Shaping a minibinder against a Musca methyltransferase-like protein

The starting design is a 73-residue minibinder that lays a proline-rich loop, a strand and a helix against its target, the juvenile hormone acid O-methyltransferase-like protein from Musca, or possibly one domain of it. Structures and outcomes alike are computed, with each effect drawn from comparing predicted interfaces rather than from measurement.

Target sequence: MKGQFDHLLSFFCLQLIPNQRKAFQNIYSLLRPSGGNCLLTAFARSPYYDAYLHLSKTERWSSYMVDVEKYTCSWHYAYDPVGEVEEILGDCGFHDVHVQLRPTIYTYGSIEDFKKNMKAVSHYTHRIPAELQDEFMNNFAEAMIKAKPHFKFFNCVRQGAFNFPFEQLIIFARR

Starting design: GPPPPFFPAVAVVRPATEEEKREYQEKFGGEPPDVTVDVEADGLTEEQQEALAEFIRELASFLFSGPVIVKFR

The binder's loop rests on a largely aromatic patch, where its Phe6 meets the target's Phe43, Tyr48, Met118, Val121 and Phe164. Its first strand pairs with a target strand, through backbone hydrogen bonds from Ala9 to the target's Phe11 and from Ala11 to the target's Leu9. Its second helix lies across the target's sheet. Each mutant is compared with the baseline, the best design so far, and changed residues always belong to the binder.

What happens with tyrosine in place of Phe55 and phenylalanine in place of Leu63, both in the second helix? Predicted binding is improved, and this mutant becomes the baseline. Phe55 lies against the target's Thr41 and Ile170, whereas Tyr55 hydrogen-bonds to Thr41 and Gln168 and touches Phe12. Its hydroxyl seems to suit this polar spot in an oily surface. Phe63 gives up the leucine's contacts with the target's Leu9, Asn37 and Cys38 but reaches His98 and Ile170. Neither change can be credited alone.

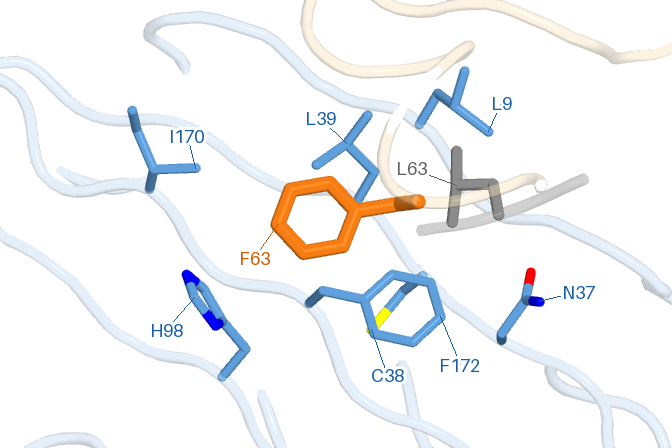
Phenylalanine in place of Leu63, with the old side chain gray, the new one orange and target residues, including Leu9, Leu39, His98 and Phe172, blue. These views use one predicted model apiece and draw its polar contacts as dashes; the text follows the consensus of the predictions, so the two can differ.

How does the design fare with glycine in place of Pro4 in the loop and isoleucine in place of Leu59 in the helix? It is predicted to bind far worse, so the baseline stays. Pro4 rests on the target's Tyr106, which glycine only grazes. Ile59 keeps the contact with the target's Ile170 and adds Leu39. Glycine may loosen the loop, and isoleucine, branched close to the backbone, may fit the helix less well.

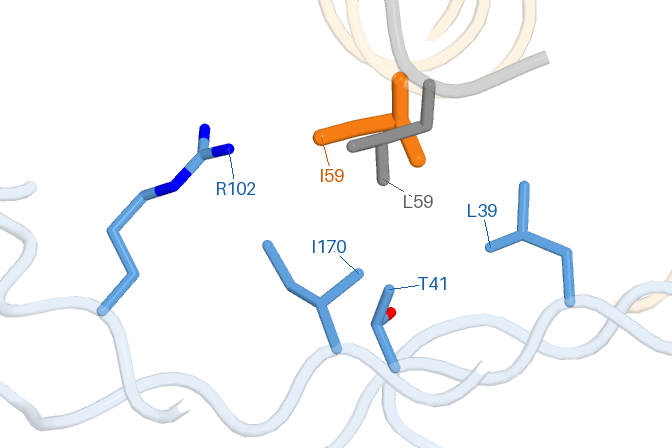
Isoleucine in place of Leu59, with the target's Leu39, Thr41, Arg102 and Ile170.

What about two loop changes, valine in place of Pro4 and glycine in place of Phe6? Predicted binding is reduced, and both are dropped. Valine still touches the target's Tyr106, but glycine leaves the hydrophobic pocket around Phe6 nearly empty, just brushing Phe43 and Val121. The missing ring is the likelier cause, although the binder's Phe7 picks up a contact with the target's Val121.

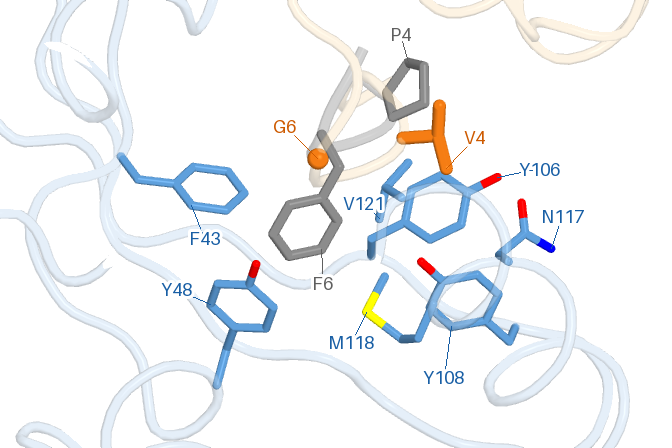
Glycine in place of Phe6 and valine in place of Pro4, with the target's Phe43, Tyr48, Tyr106, Met118 and Val121.

What follows from tyrosine in place of Phe6 and asparagine in place of Tyr55? Predicted binding is greatly reduced, and the baseline holds. The mutant has no reliable modelled position on the target, so new contacts cannot be read. A hydroxyl may be unwelcome in the Phe6 pocket, and asparagine may be too short to replace the tyrosine's bonds to the target's Thr41 and Gln168.

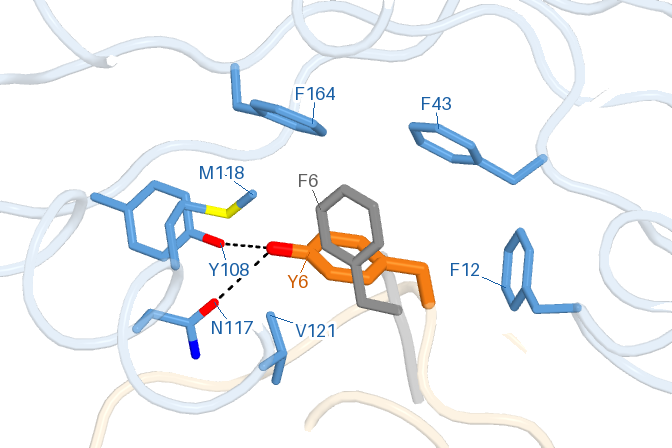
Tyrosine in place of Phe6, with the target's Phe43, Met118, Val121 and Phe164.

What is the effect of methionine in place of Pro4 and threonine in place of Val13, in the first strand? Predicted binding is essentially unchanged, and neither is kept. Methionine maintains the contact with the target's Tyr106. Threonine loses valine's contact with the target's Leu9 but hydrogen-bonds to His7, while the binder's Glu58 loses its salt bridge to the target's Arg102. Both positions appear to allow some variation, unless gains and losses simply cancel.

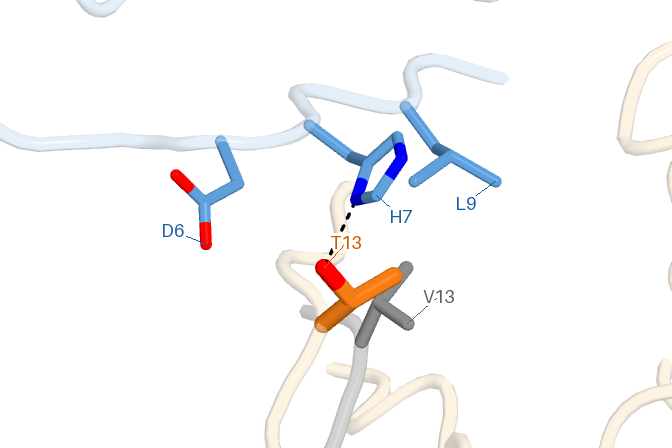
Threonine in place of Val13, with the target's Asp6, His7 and Leu9.

Where do valine in place of Pro5 and isoleucine in place of Ala11 leave the design? It is predicted to bind much worse, and the changes are discarded. In the baseline, Pro5 nestles among the target's Phe43, Tyr106, Phe164 and Phe166, while Ala11 pairs with its Leu9. No trustworthy arrangement emerges for the mutant. Losing proline's rigid ring or crowding the paired strands could each be responsible.

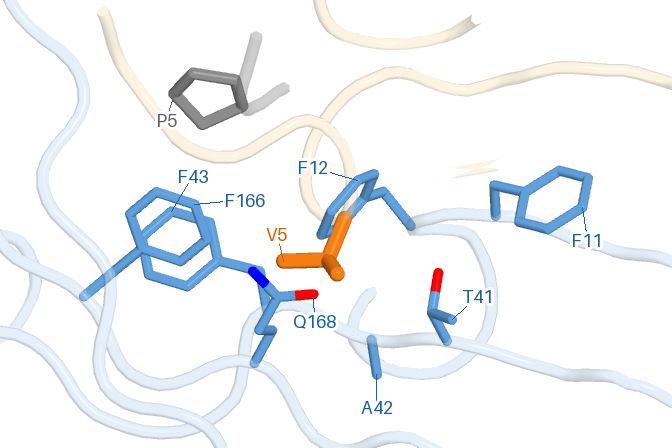
Valine in place of Pro5, laid onto the earlier design's pose, with the target's Phe12, Phe43 and Phe166.

What comes of tyrosine in place of Phe62 and leucine in place of Phe63, neighbours in the helix? This mutant is predicted to bind better and takes over as the baseline. Phe62 has no consistent target contact in the previous baseline, whereas Tyr62 lies against the target's Phe172. The restored Leu63 regains the target's Leu9 and Asn37, at the expense of Leu39, His98 and Ile170. The two effects cannot be separated, but the reversal suggests that Tyr55 drove the earlier gain.

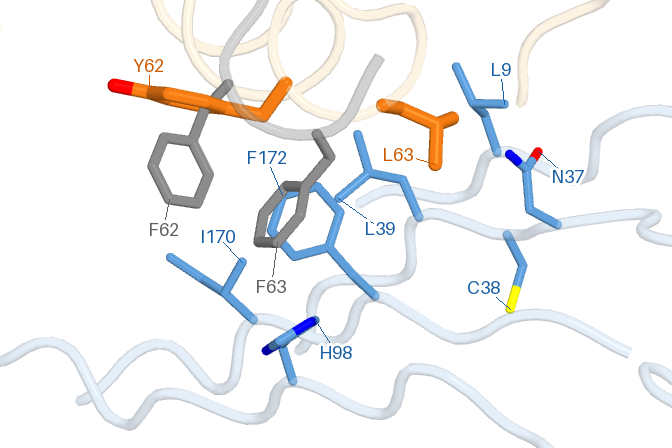
Leucine in place of Phe63 and tyrosine in place of Phe62, with the target's Leu9, Asn37, Leu39 and Phe172.

How do leucine in place of Pro8, in the loop, and arginine in place of Glu58, in the helix, affect the design? Predicted binding is sharply reduced, so neither goes forward. Pro8 normally touches the target's Cys13 and Leu16, and Glu58 pairs with its Arg102. The mutant cannot be placed with confidence. Setting one positive charge opposite another is a plausible cause, as is a more flexible loop.

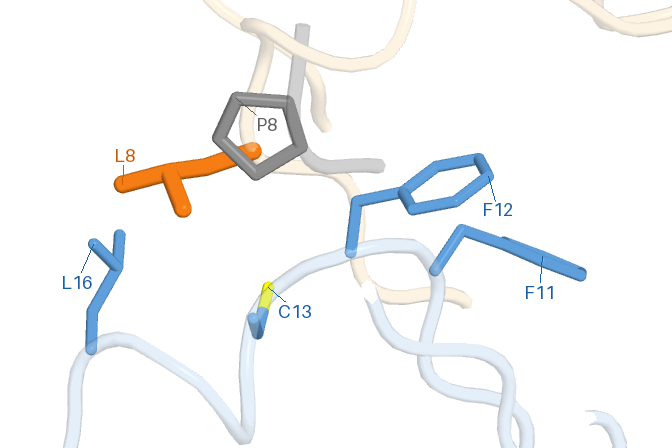
Leucine in place of Pro8, with the target's Phe11, Phe12, Cys13 and Leu16.

What does aspartate in place of Glu58 do by itself? The mutant is predicted to bind worse and is set aside. The salt bridge to the target's Arg102 disappears, and aspartate finds no steady partner. The charge is the same but the side chain is one carbon shorter, so reach appears to matter as well as charge.

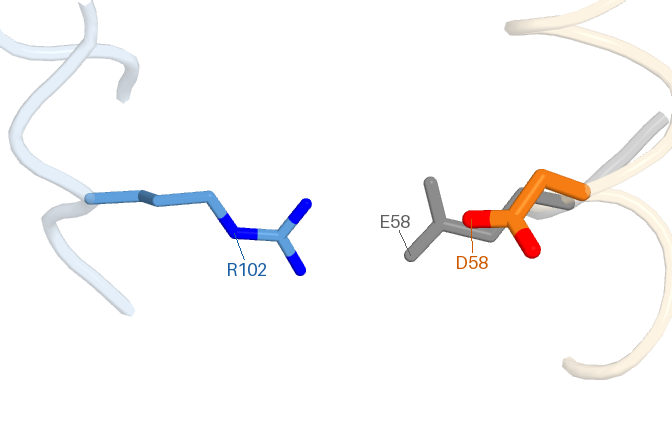
Aspartate in place of Glu58, with the target's Arg102.

What results from methionine in place of Val37, in the second strand, and isoleucine in place of Leu59? Predicted binding is greatly reduced, leaving the baseline as it is. Methionine touches the target's Leu9, as valine does. Ile59 keeps the target's Leu39 but trades Ile170 and Phe172 for Phe11, and the binder's Tyr55 loses its bond to the target's Thr41. Both mutants with Ile59 fare badly, which casts suspicion on its shape, though each carries another change.

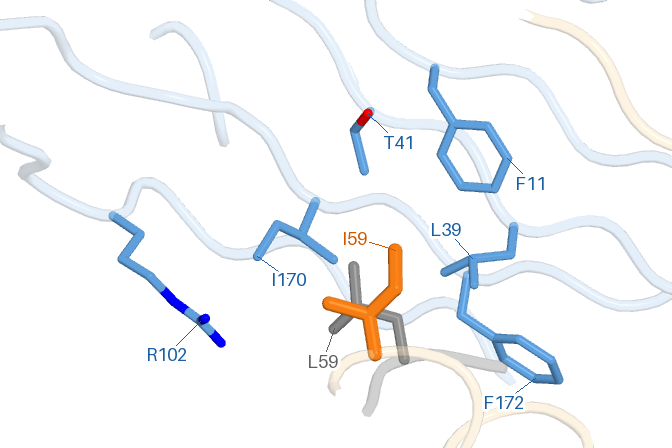
Isoleucine in place of Leu59, with the target's Phe11, Leu39, Ile170 and Phe172.

What happens with tyrosine in place of Leu52, in the second helix? Predicted binding is improved, making this the new baseline. Leu52 has had no steady target contact in the preceding baseline, while Tyr52 reaches the target's Phe11. The binder's Pro5 also shifts from the target's Tyr106 toward Phe12 and Phe43. This lone change earns the credit, probably because the longer aromatic side chain spans a gap.

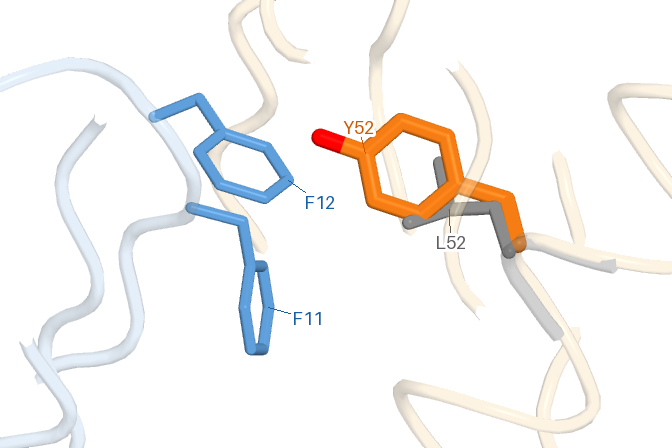
Tyrosine in place of Leu52, with the target's Phe11 and Phe12.

And with glutamate in place of Pro5 and isoleucine in place of Tyr52? The design is predicted to bind far worse, so the baseline remains. Glutamate stays near the target's Phe12, Phe43 and Phe166 but loses Phe164, and a charge is likely to be costly among these rings. Isoleucine loses the contact with the target's Phe11, consistent with a need for reach at position 52.

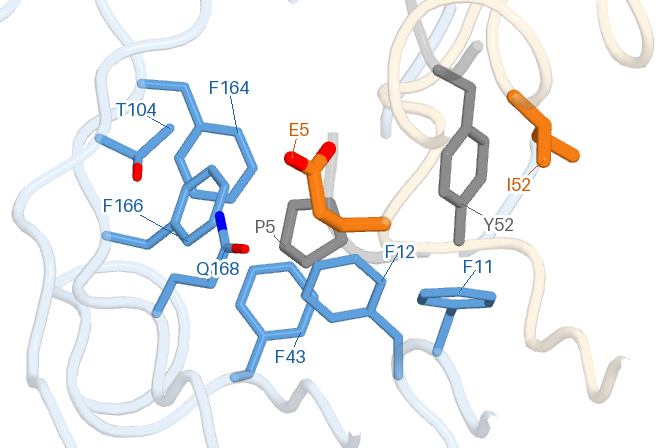
Glutamate in place of Pro5 and isoleucine in place of Tyr52, with the target's Phe11, Phe12, Phe43, Phe164 and Phe166.

How does a mutant with asparagine in place of Phe6 and glutamine in place of Ala60, in the helix, compare? Its predicted binding is much reduced, and it is not kept. Of the target residues lining the Phe6 pocket, asparagine retains only Val121. Position 60 hardly meets the target as either alanine or glutamine. The likelier explanation is a small polar group sitting where a hydrophobic ring fits.

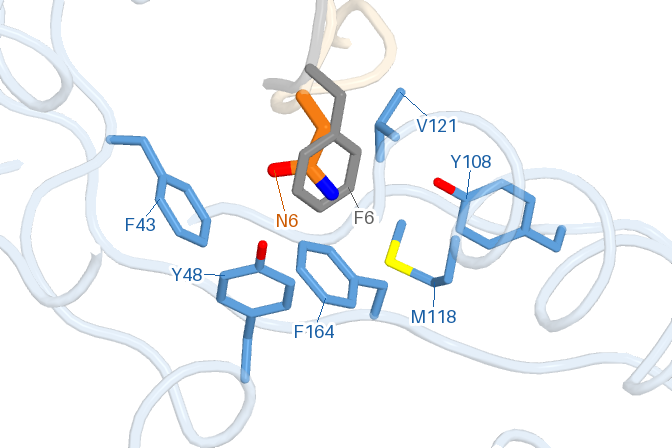
Asparagine in place of Phe6, with the target's Phe43, Tyr48, Met118, Val121 and Phe164.

What is the effect of valine in place of Tyr55 alone? Predicted binding is severely reduced, and the tyrosine stays. No dependable complex is modelled. Valine has neither the ring that meets the target's Phe12 nor the hydroxyl for bonding to Thr41 and Gln168. Together with the asparagine mutant, this suggests that the position needs a large aromatic side chain.

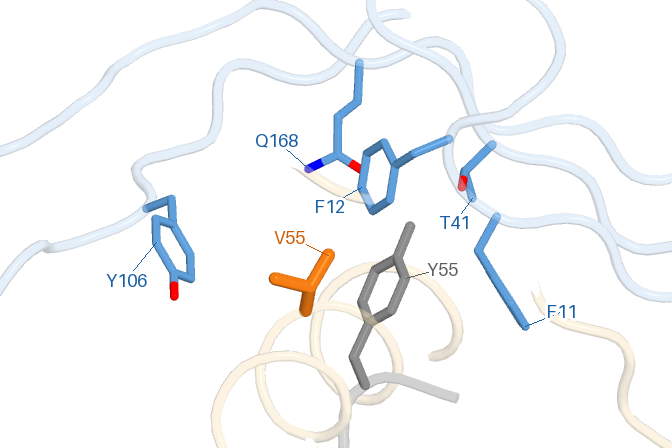
Valine in place of Tyr55, with the target's Phe12, Thr41 and Gln168.

What about alanine in place of Pro4 and phenylalanine in place of Tyr62? This mutant is predicted to bind far worse and is dropped. Alanine still touches the target's Tyr106. Phe62 moves from the target's Phe172 to Leu39 and Ile170, while the binder's Leu59 loses its own contact with Leu39. The ring may be displacing a neighbour, but these contacts do not explain so large a loss.

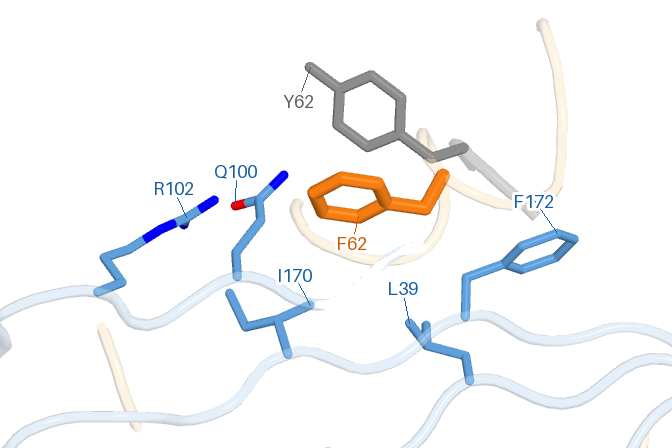
Phenylalanine in place of Tyr62, with the target's Leu39, Ile170 and Phe172.

The best design overall is the baseline carrying Tyr52, Tyr55 and Tyr62, with the original Leu63 restored. Its interface is modelled with confidence, and it is predicted to bind far better than the start.

Final design: GPPPPFFPAVAVVRPATEEEKREYQEKFGGEPPDVTVDVEADGLTEEQQEAYAEYIRELASYLFSGPVIVKFR

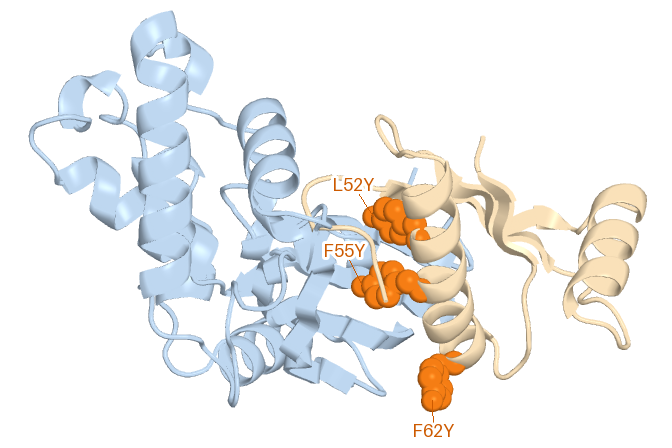
The whole final complex, with the target pale blue, the binder pale orange and the side chains that differ from the start as orange spheres.

Against this target, the predictions favor a binder that pairs strands through Ala9 and Ala11 and covers the surrounding surface with rings. In the loop, they favor Phe6 in the hydrophobic pocket, Pro5 among the target's phenylalanines and Pro8 beside its Leu16, though these were only altered alongside other changes. Position 4 can apparently take methionine, while mutants with glycine or alanine there do poorly.

In the helix, they favor Tyr52 reaching the target's Phe11, Tyr55 bonding to its Thr41 and Gln168, and Glu58 pairing with its Arg102, each supported by a single change. Leu59, Tyr62 and Leu63 cover the patch around the target's Leu39 and Phe172, on less direct evidence. The predictions argue against small or polar residues at position 6, a charge at 5, short side chains at 52 and 55, a shortened or reversed charge at 58, and isoleucine at 59.